# Substitutions in a minibinder against a bacterial mannose-6-phosphate isomerase domain protein

The target was a bacterial mannose-6-phosphate isomerase type II C-terminal domain-containing protein.

Target sequence: MASHLHKTEIKPKPWGSEIWFAHTEKYAGKILEIKKGHRYSLQYHEKKHETQYIFSGKAKFTYGTDKDHLQEKILNQGDKIDIHPYTIHRLEALQDTLVFEVSTQELEDVIKLEDDYGRSGKGNNSKMDKKLSIKTNLTKKK

Starting minibinder: GLSREERIRDFAELFAEVMLEQIREELAEENGEDGEVSDEEVLEEVLEDLANSEFFRPYQEFKEAAVDVLPDVQRRMRAQ

Modelled complex:
Amino acid sequence: MASHLHKTEIKPKPWGSEIWFAHTEKYAGKILEIKKGHRYSLQYHEKKHETQYIFSGKAKFTYGTDKDHLQEKILNQGDKIDIHPYTIHRLEALQDTLVFEVSTQELEDVIKLEDDYGRSGKGNNSKMDKKLSIKTNLTKKK
Amino acid sequence: GLSREERIRDFAELFAEVMLEQIREELAEENGEDGEVSDEEVLEEVLEDLANSEFFRPYQEFKEAAVDVLPDVQRRMRAQ
């Protein structure tokens, strides 16, 4: 990497990690590493429009506009899903999965309806994510 | 299954679509009056963003793929 001004920091998450490799005033790009058996929160965005592409791995994608009537779809390597504002969604890694994401710029725009790690609510909390990632990291999975 | 190169190209095309759309909107806002922007202006601005972006350094192959696909993606978006 270039000097620390390159700023493609790995952001720890209790389910794995994120890399924000682009974030301008208009668009963003992220890589999500989701460990087998983990999933990000059940969530939606008020403004952010995104596409998630399965670069490697396999995942179960849950989605819908009504929390009581969600659908599920298996996504394999090479599959993609376009996520519009207000679409409720969650992705569970059935294998270690790399998700490449491109979106509009609103990376803090998230409302978490359910979360396996106690993070439900509006927005992101980097300090909470870091603390939780240390706890899940303690499960040297063997 | 798709090769790694094919998957990089797939994502580069998705990223190119978002960059082209969002940069067109930005330039249209800057032009103000009628909001029209030429394809050439948009492409030039996106290429400049890619050339100057430190964000893409660890992912140089995505940058190279995006540069390669941009003109075709832009033409495809016009046809839609």

Structures and binding changes alike were computed predictions, not measurements.

## 1. Arg7Leu

Arg7, in the binder's first helix, lay against target Tyr53, Phe55 and Gln77 and hydrogen-bonded to that phenylalanine's backbone. The predicted verdict on Arg7Leu was weaker binding. Leucine kept those neighbors, but its side chain could not make the hydrogen bond, which probably mattered in this background.

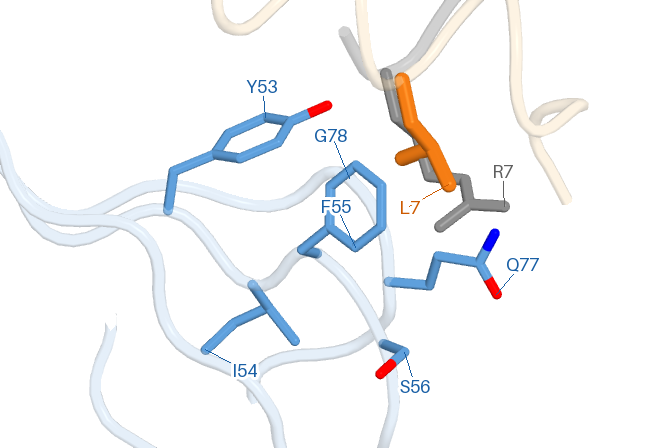
Arg7Leu, with the old side chain gray, the new one orange, and target residues including Tyr53, Phe55 and Gln77 blue. These views use one predicted model apiece and draw its polar contacts as dashes; the discussion ignores those that don't recur across predictions.

## 2. Arg7Leu and Leu14Phe

This mutant paired Arg7Leu with a substitution at Leu14, further along the helix, which touched target Thr51, Tyr53 and Lys80. With both applied, predicted binding fell far below the start. No reliable complex emerged, so crowding by the larger ring is only a guess.

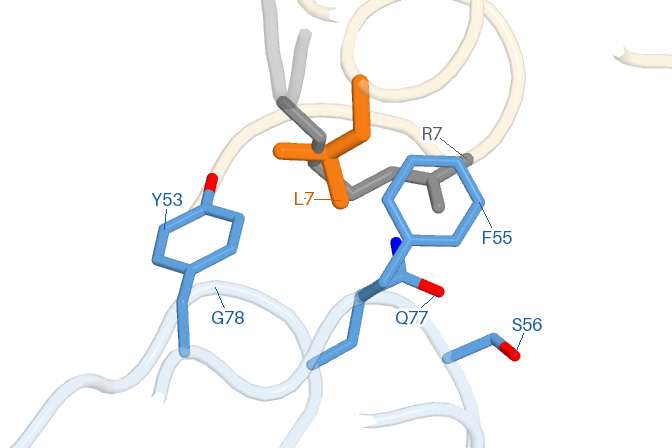
Arg7Leu beside target Tyr53, Phe55 and Gln77.

## 3. Phe62Leu

Phe62, in the binder's third helix, rested on target Phe100. According to the model, Phe62Leu likely enhanced binding, and it became the running best. Leucine contacted target Phe21 instead, perhaps because a smaller, more flexible hydrophobic side chain fitted this aromatic patch more easily.

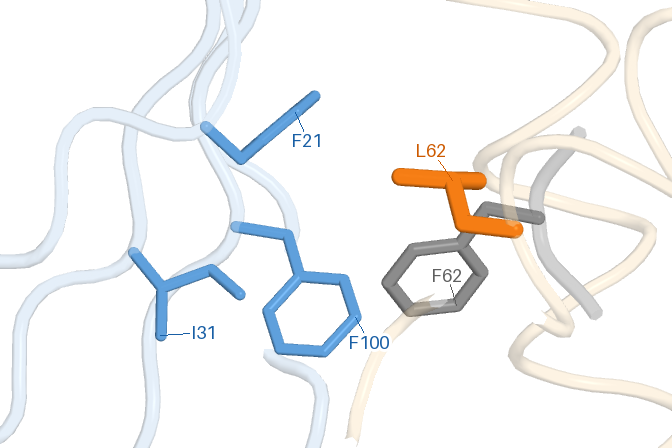
Phe62Leu near target Phe21, Ile31 and Phe100.

## 4. Asp10Tyr

Asp10, in the binder's first helix, touched and hydrogen-bonded to target Tyr53. The computed verdict on Asp10Tyr was weaker binding than the running best. Tyrosine reached target Tyr53 and Lys80 without that bond, while binder Leu14 lost Tyr53 and binder Leu2 lost its backbone hydrogen bond to target Gln77. Bulk apparently made a poor replacement for a short polar contact.

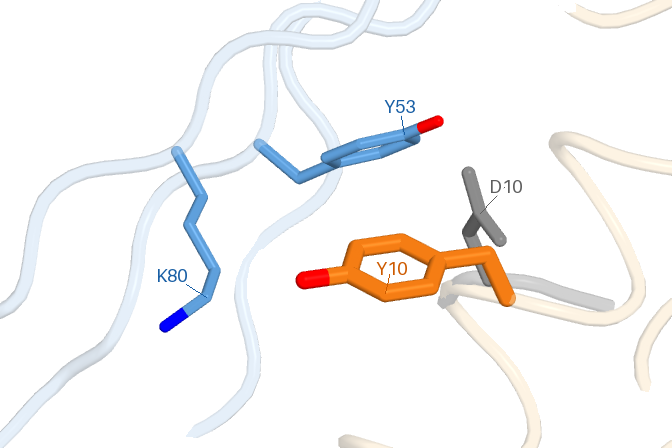
Asp10Tyr with target Tyr53 and Lys80.

## 5. Leu14Lys and Leu62Phe

Binder Leu14 sat against target Tyr53 and Lys80, and binder Leu62 against target Phe21. With lysine at 14 and phenylalanine restored at 62, expected binding dropped sharply, leaving no dependable pose. The reversion undid an earlier gain, and the new lysine may have repelled target Lys80.

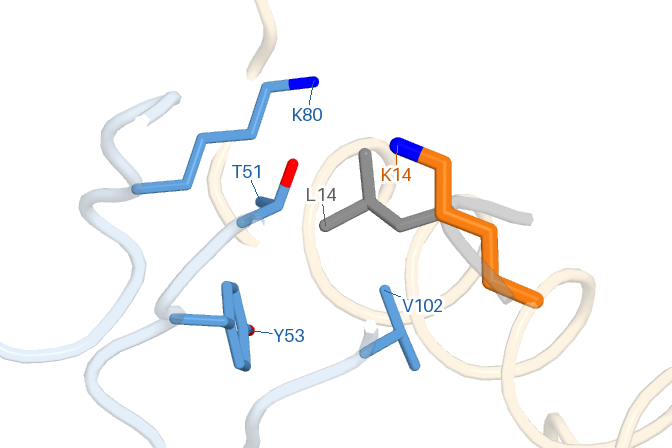
Leu14Lys among target Thr51, Tyr53, Lys80 and Val102.

## 6. Arg7Ser and Phe55Leu

Binder Arg7 bonded to the target backbone, while the binder's own Phe55, in a loop, touched target Phe21 and Ala22. The model suggested that this pair greatly diminished binding. It could not place the binder confidently. Both side chains shrank and may have lost packing, but their effects were inseparable.

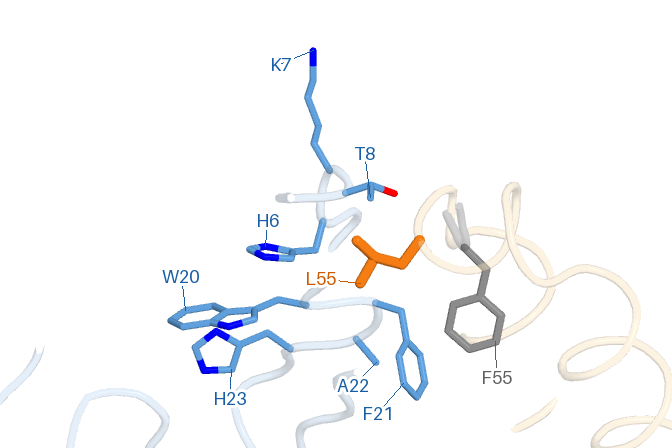
Binder Phe55Leu near target Thr8, Trp20, Phe21 and Ala22.

## 7. Arg7Val

Here valine alone replaced binder Arg7, the neighbor of target Tyr53, Phe55 and Gln77. The predicted verdict was much weaker binding, without a trustworthy structure. Short, beta-branched valine is a poor helix former and may have lacked the reach of arginine or leucine.

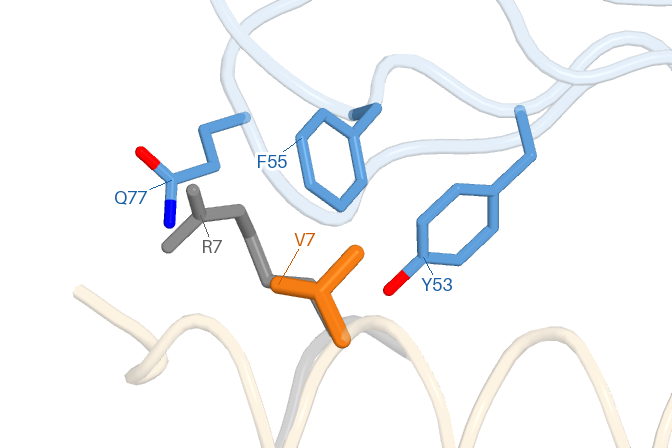
Arg7Val facing target Tyr53, Phe55 and Gln77.

## 8. Met19Asp and Leu62Met

Met19, in the binder's first helix, leaned on target Tyr27, and binder Leu62 on target Phe21. When both were substituted, computed binding went down steeply and the pose became uncertain. Burying aspartate's charge against an aromatic ring could have been costly, though Leu62Met may have contributed.

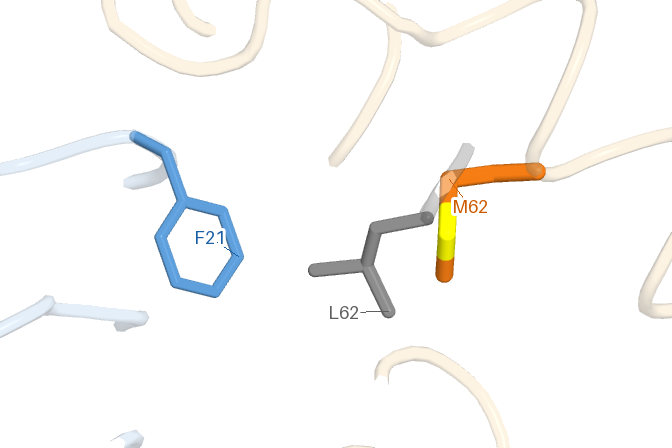
Leu62Met beside target Phe21, with the mutant laid onto the earlier design's pose.

## 9. Phe11Leu and Phe15Asn

In the binder's first helix, Phe11 touched target Phe21, Tyr53, Phe100, Glu101 and Val102, while Phe15 touched target Phe21, Tyr27 and Val102. By the model's account, replacing both likely weakened binding severely. No convincing complex remained, plausibly because smaller leucine and polar asparagine could not cover the target's hydrophobic strands.

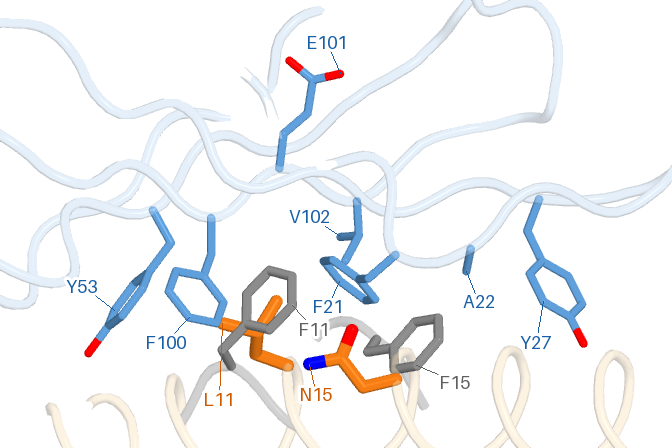
Phe11Leu and Phe15Asn with target Phe21, Tyr27, Tyr53, Phe100 and Val102.

## 10. Arg7Lys and Gln22Lys

Lysines replaced binder Arg7, with its bond to the target backbone, and first-helix Gln22, which touched target Lys26. The predicted verdict was steady binding, so the running best stood. Lys7 retained that bond and hydrogen-bonded to target Gln77, Lys22 touched target Lys26 and Tyr27, and binder Leu2 lost its bond to Gln77. Lysine, also long and positive, seemed a fair stand-in for arginine.

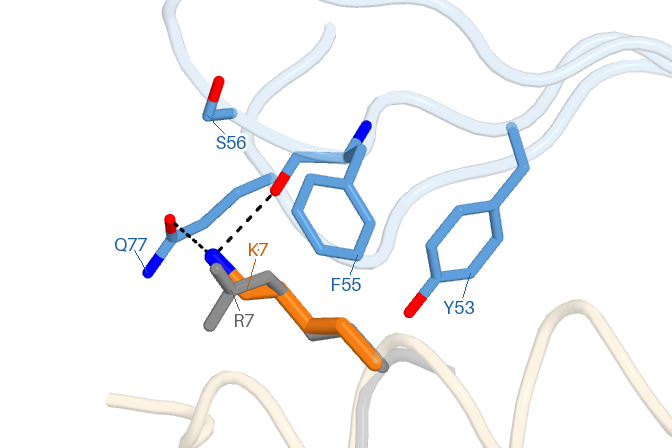
Arg7Lys alongside target Tyr53, Phe55 and Gln77.

## 11. Asn52Ala and Ser53Met

Neither Asn52, in the binder's second helix, nor Ser53, in the following loop, touched the target consistently. With both substitutions applied, predicted binding went up, and they joined Phe62Leu in the running best.

Ala52 only grazed target His6, but Met53 settled against target Ala22 and Tyr27. Binder Asp49 gained contact with Tyr27, and the backbone of binder Glu54 hydrogen-bonded to target Thr8 and the His6 backbone. Methionine plausibly extended the hydrophobic interface, although neither substitution was tested alone.

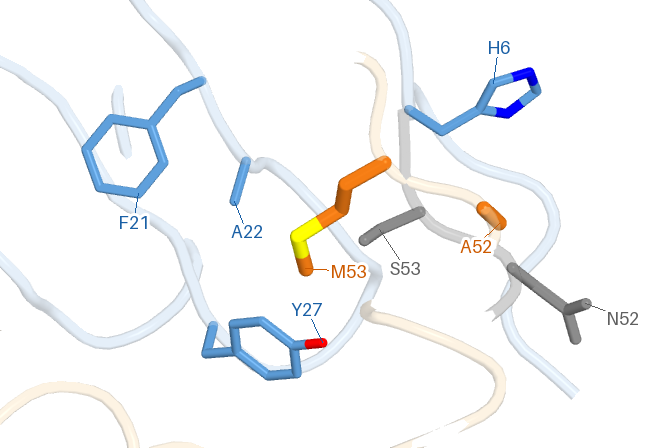
Ser53Met and Asn52Ala near target His6, Phe21, Ala22 and Tyr27.

## 12. Arg7Trp and Ile8Trp

Binder Arg7 and its helical neighbor Ile8 both lay against target Phe55. The model indicated that tryptophans here greatly diminished binding. Adjacent bulky rings may have overfilled the site, but there was no reliable structure to check.

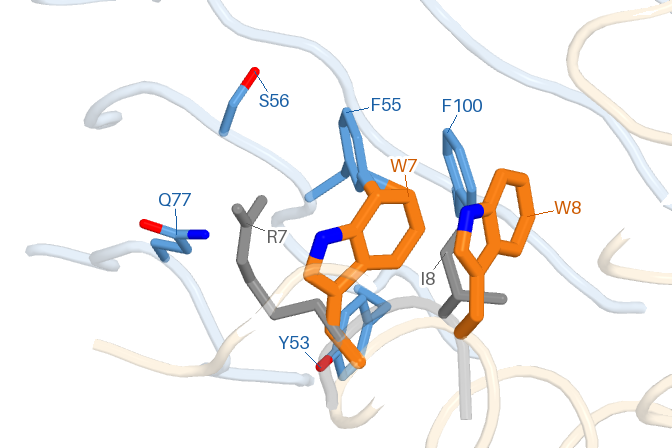
Arg7Trp and Ile8Trp with target Tyr53, Phe55, Gln77 and Phe100.

## 13. Arg4Glu and Asp49Glu

Arg4, in the binder's first helix, brushed target Phe55, while Asp49, in the second, touched and hydrogen-bonded to target Tyr27. The computed verdict on this pair was far weaker binding. Glu4 contacted target Phe55, and Glu49 kept only the hydrogen bond. In the binder's loop, Glu54 lost its bonds to target His6 and Thr8, and Phe56 replaced Phe55 against target Phe21. This rearrangement may have contributed, but either substitution could have caused it.

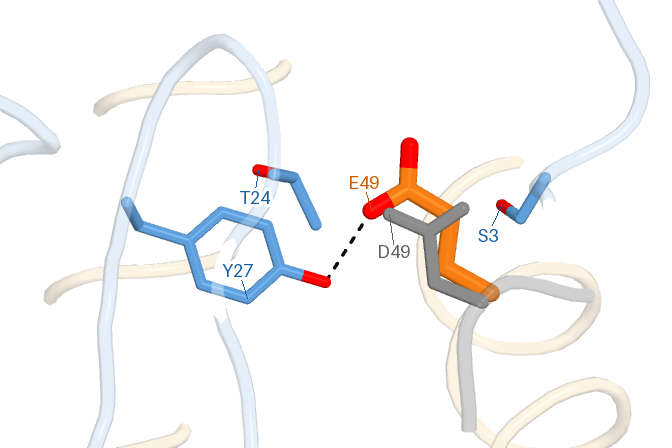
Asp49Glu near target Ser3, Thr24 and Tyr27.

## 14. Asp10Val and Glu26Pro

Binder Asp10 bonded to target Tyr53, and binder Glu26 touched target Lys26 near the similarly charged target Glu25. With valine and proline installed, expected binding plunged and no firm pose was found. Valine's side chain cannot hydrogen-bond, and proline may have disrupted the first helix.

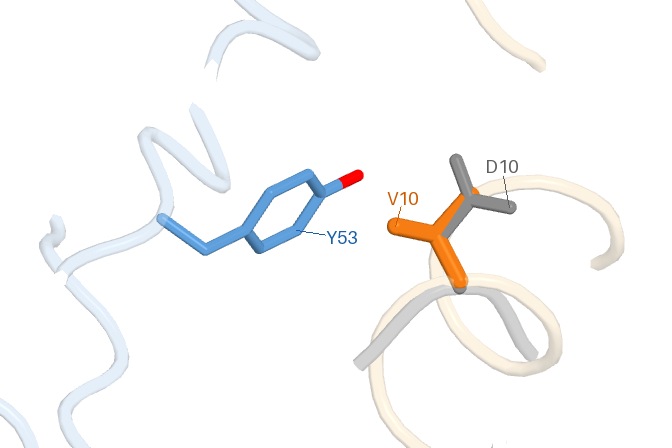
Asp10Val next to target Tyr53.

## 15. Gln22Glu and Met53Ser

Binder Gln22 now touched target Lys26 and Tyr27, and binder Met53 touched target Ala22 and Tyr27. From the model's output, this pair likely diminished binding. Glu22 kept only Lys26, and Ser53 met target Leu5 instead. Binder Asp49 also lost its packing against Tyr27, and Glu54 its bond to target Thr8. Thinner coverage of Tyr27 was a plausible cause.

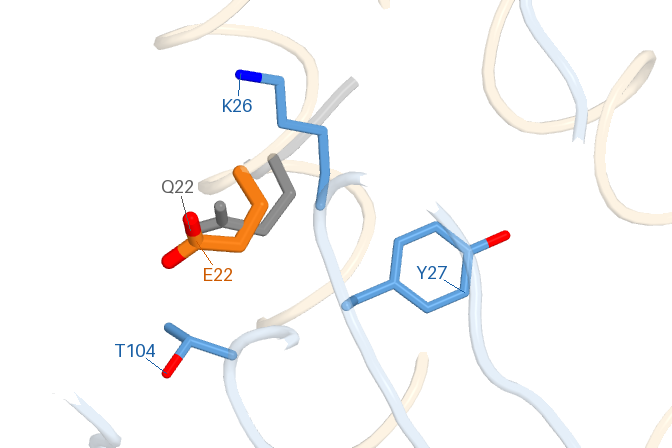
Gln22Glu with target Lys26, Tyr27 and Thr104.

## 16. Arg7Leu and Gln22Gly

Binder Arg7 still bonded to the backbone of target Phe55, and binder Gln22 lay against target Lys26 and Tyr27. The predicted verdict on this pair was improved binding, and both were kept.

Leu7 preserved arginine's packing without the bond, and Gly22 only skimmed Lys26. Binder Val18 gained target Tyr27, and Met53 gained target Leu5. Meanwhile, binder Leu2 and Glu54 lost their bonds to target Gln77 and His6, respectively, and Asp49 lost its packing against Tyr27. Since Arg7Leu alone had lowered predicted binding, glycine or the intervening substitutions may have let the helix settle differently. The contacts did not clearly explain the gain.

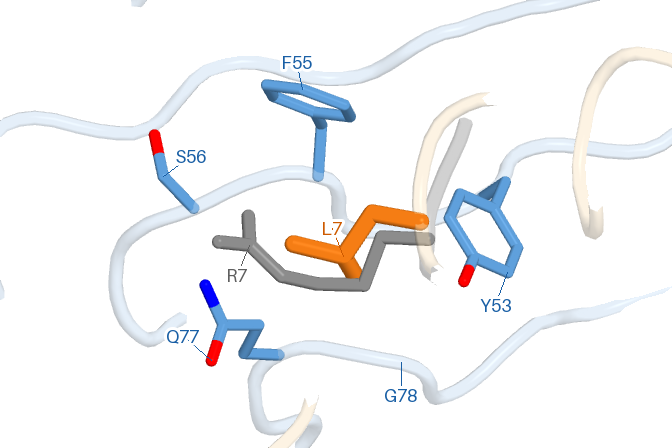
Arg7Leu amid target Tyr53, Phe55, Ser56, Gln77 and Gly78.

## What the predictions favor

Mutant 16 was the overall best, carrying Arg7Leu, Gln22Gly, Asn52Ala, Ser53Met and Phe62Leu. Its interface was modelled confidently, with predicted binding far better than the start.

Final sequence: GLSREELIRDFAELFAEVMLEGIREELAEENGEDGEVSDEEVLEEVLEDLAAMEFFRPYQELKEAAVDVLPDVQRRMRAQ

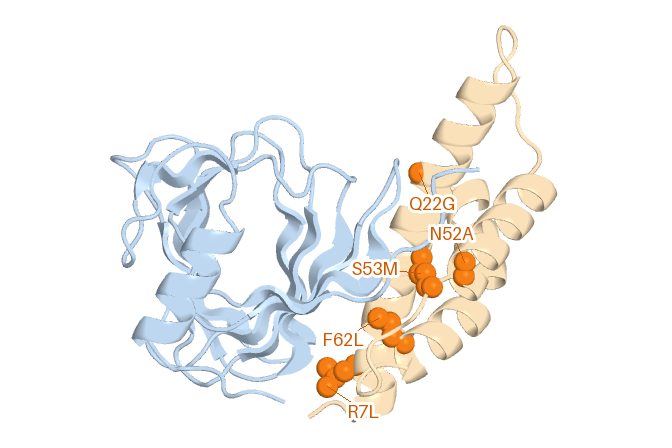
The final complex, with the target pale blue, the binder pale orange and the substituted side chains as orange spheres.

The predictions favor a hydrophobic helix face across target Phe21, Tyr27, Tyr53, Phe100 and Val102. Here the binder supplied aromatic Phe11 and Phe15, flanked by Leu14, Val18 and Met19. Beyond that helix, they favor leucine over phenylalanine at binder position 62 and, as a pair, alanine at 52 with methionine at 53.

At the edges, they favor short hydrogen-bonding side chains, with binder Asp10 meeting target Tyr53 and, less certainly, Asp49 meeting target Tyr27. Binder position 7 appears to need reach without great bulk: arginine, lysine or, in a suitable background, leucine. Position 22 can do without a side chain.

The clearest things to avoid in the binder are valine at 7 and tyrosine at 10. Paired substitutions also argue, more tentatively, against shrinking its interface phenylalanines at 11, 15 and 55, charges at 14 or 19, tryptophans at 7 and 8, glutamates at 4 and 49, and proline within the first helix.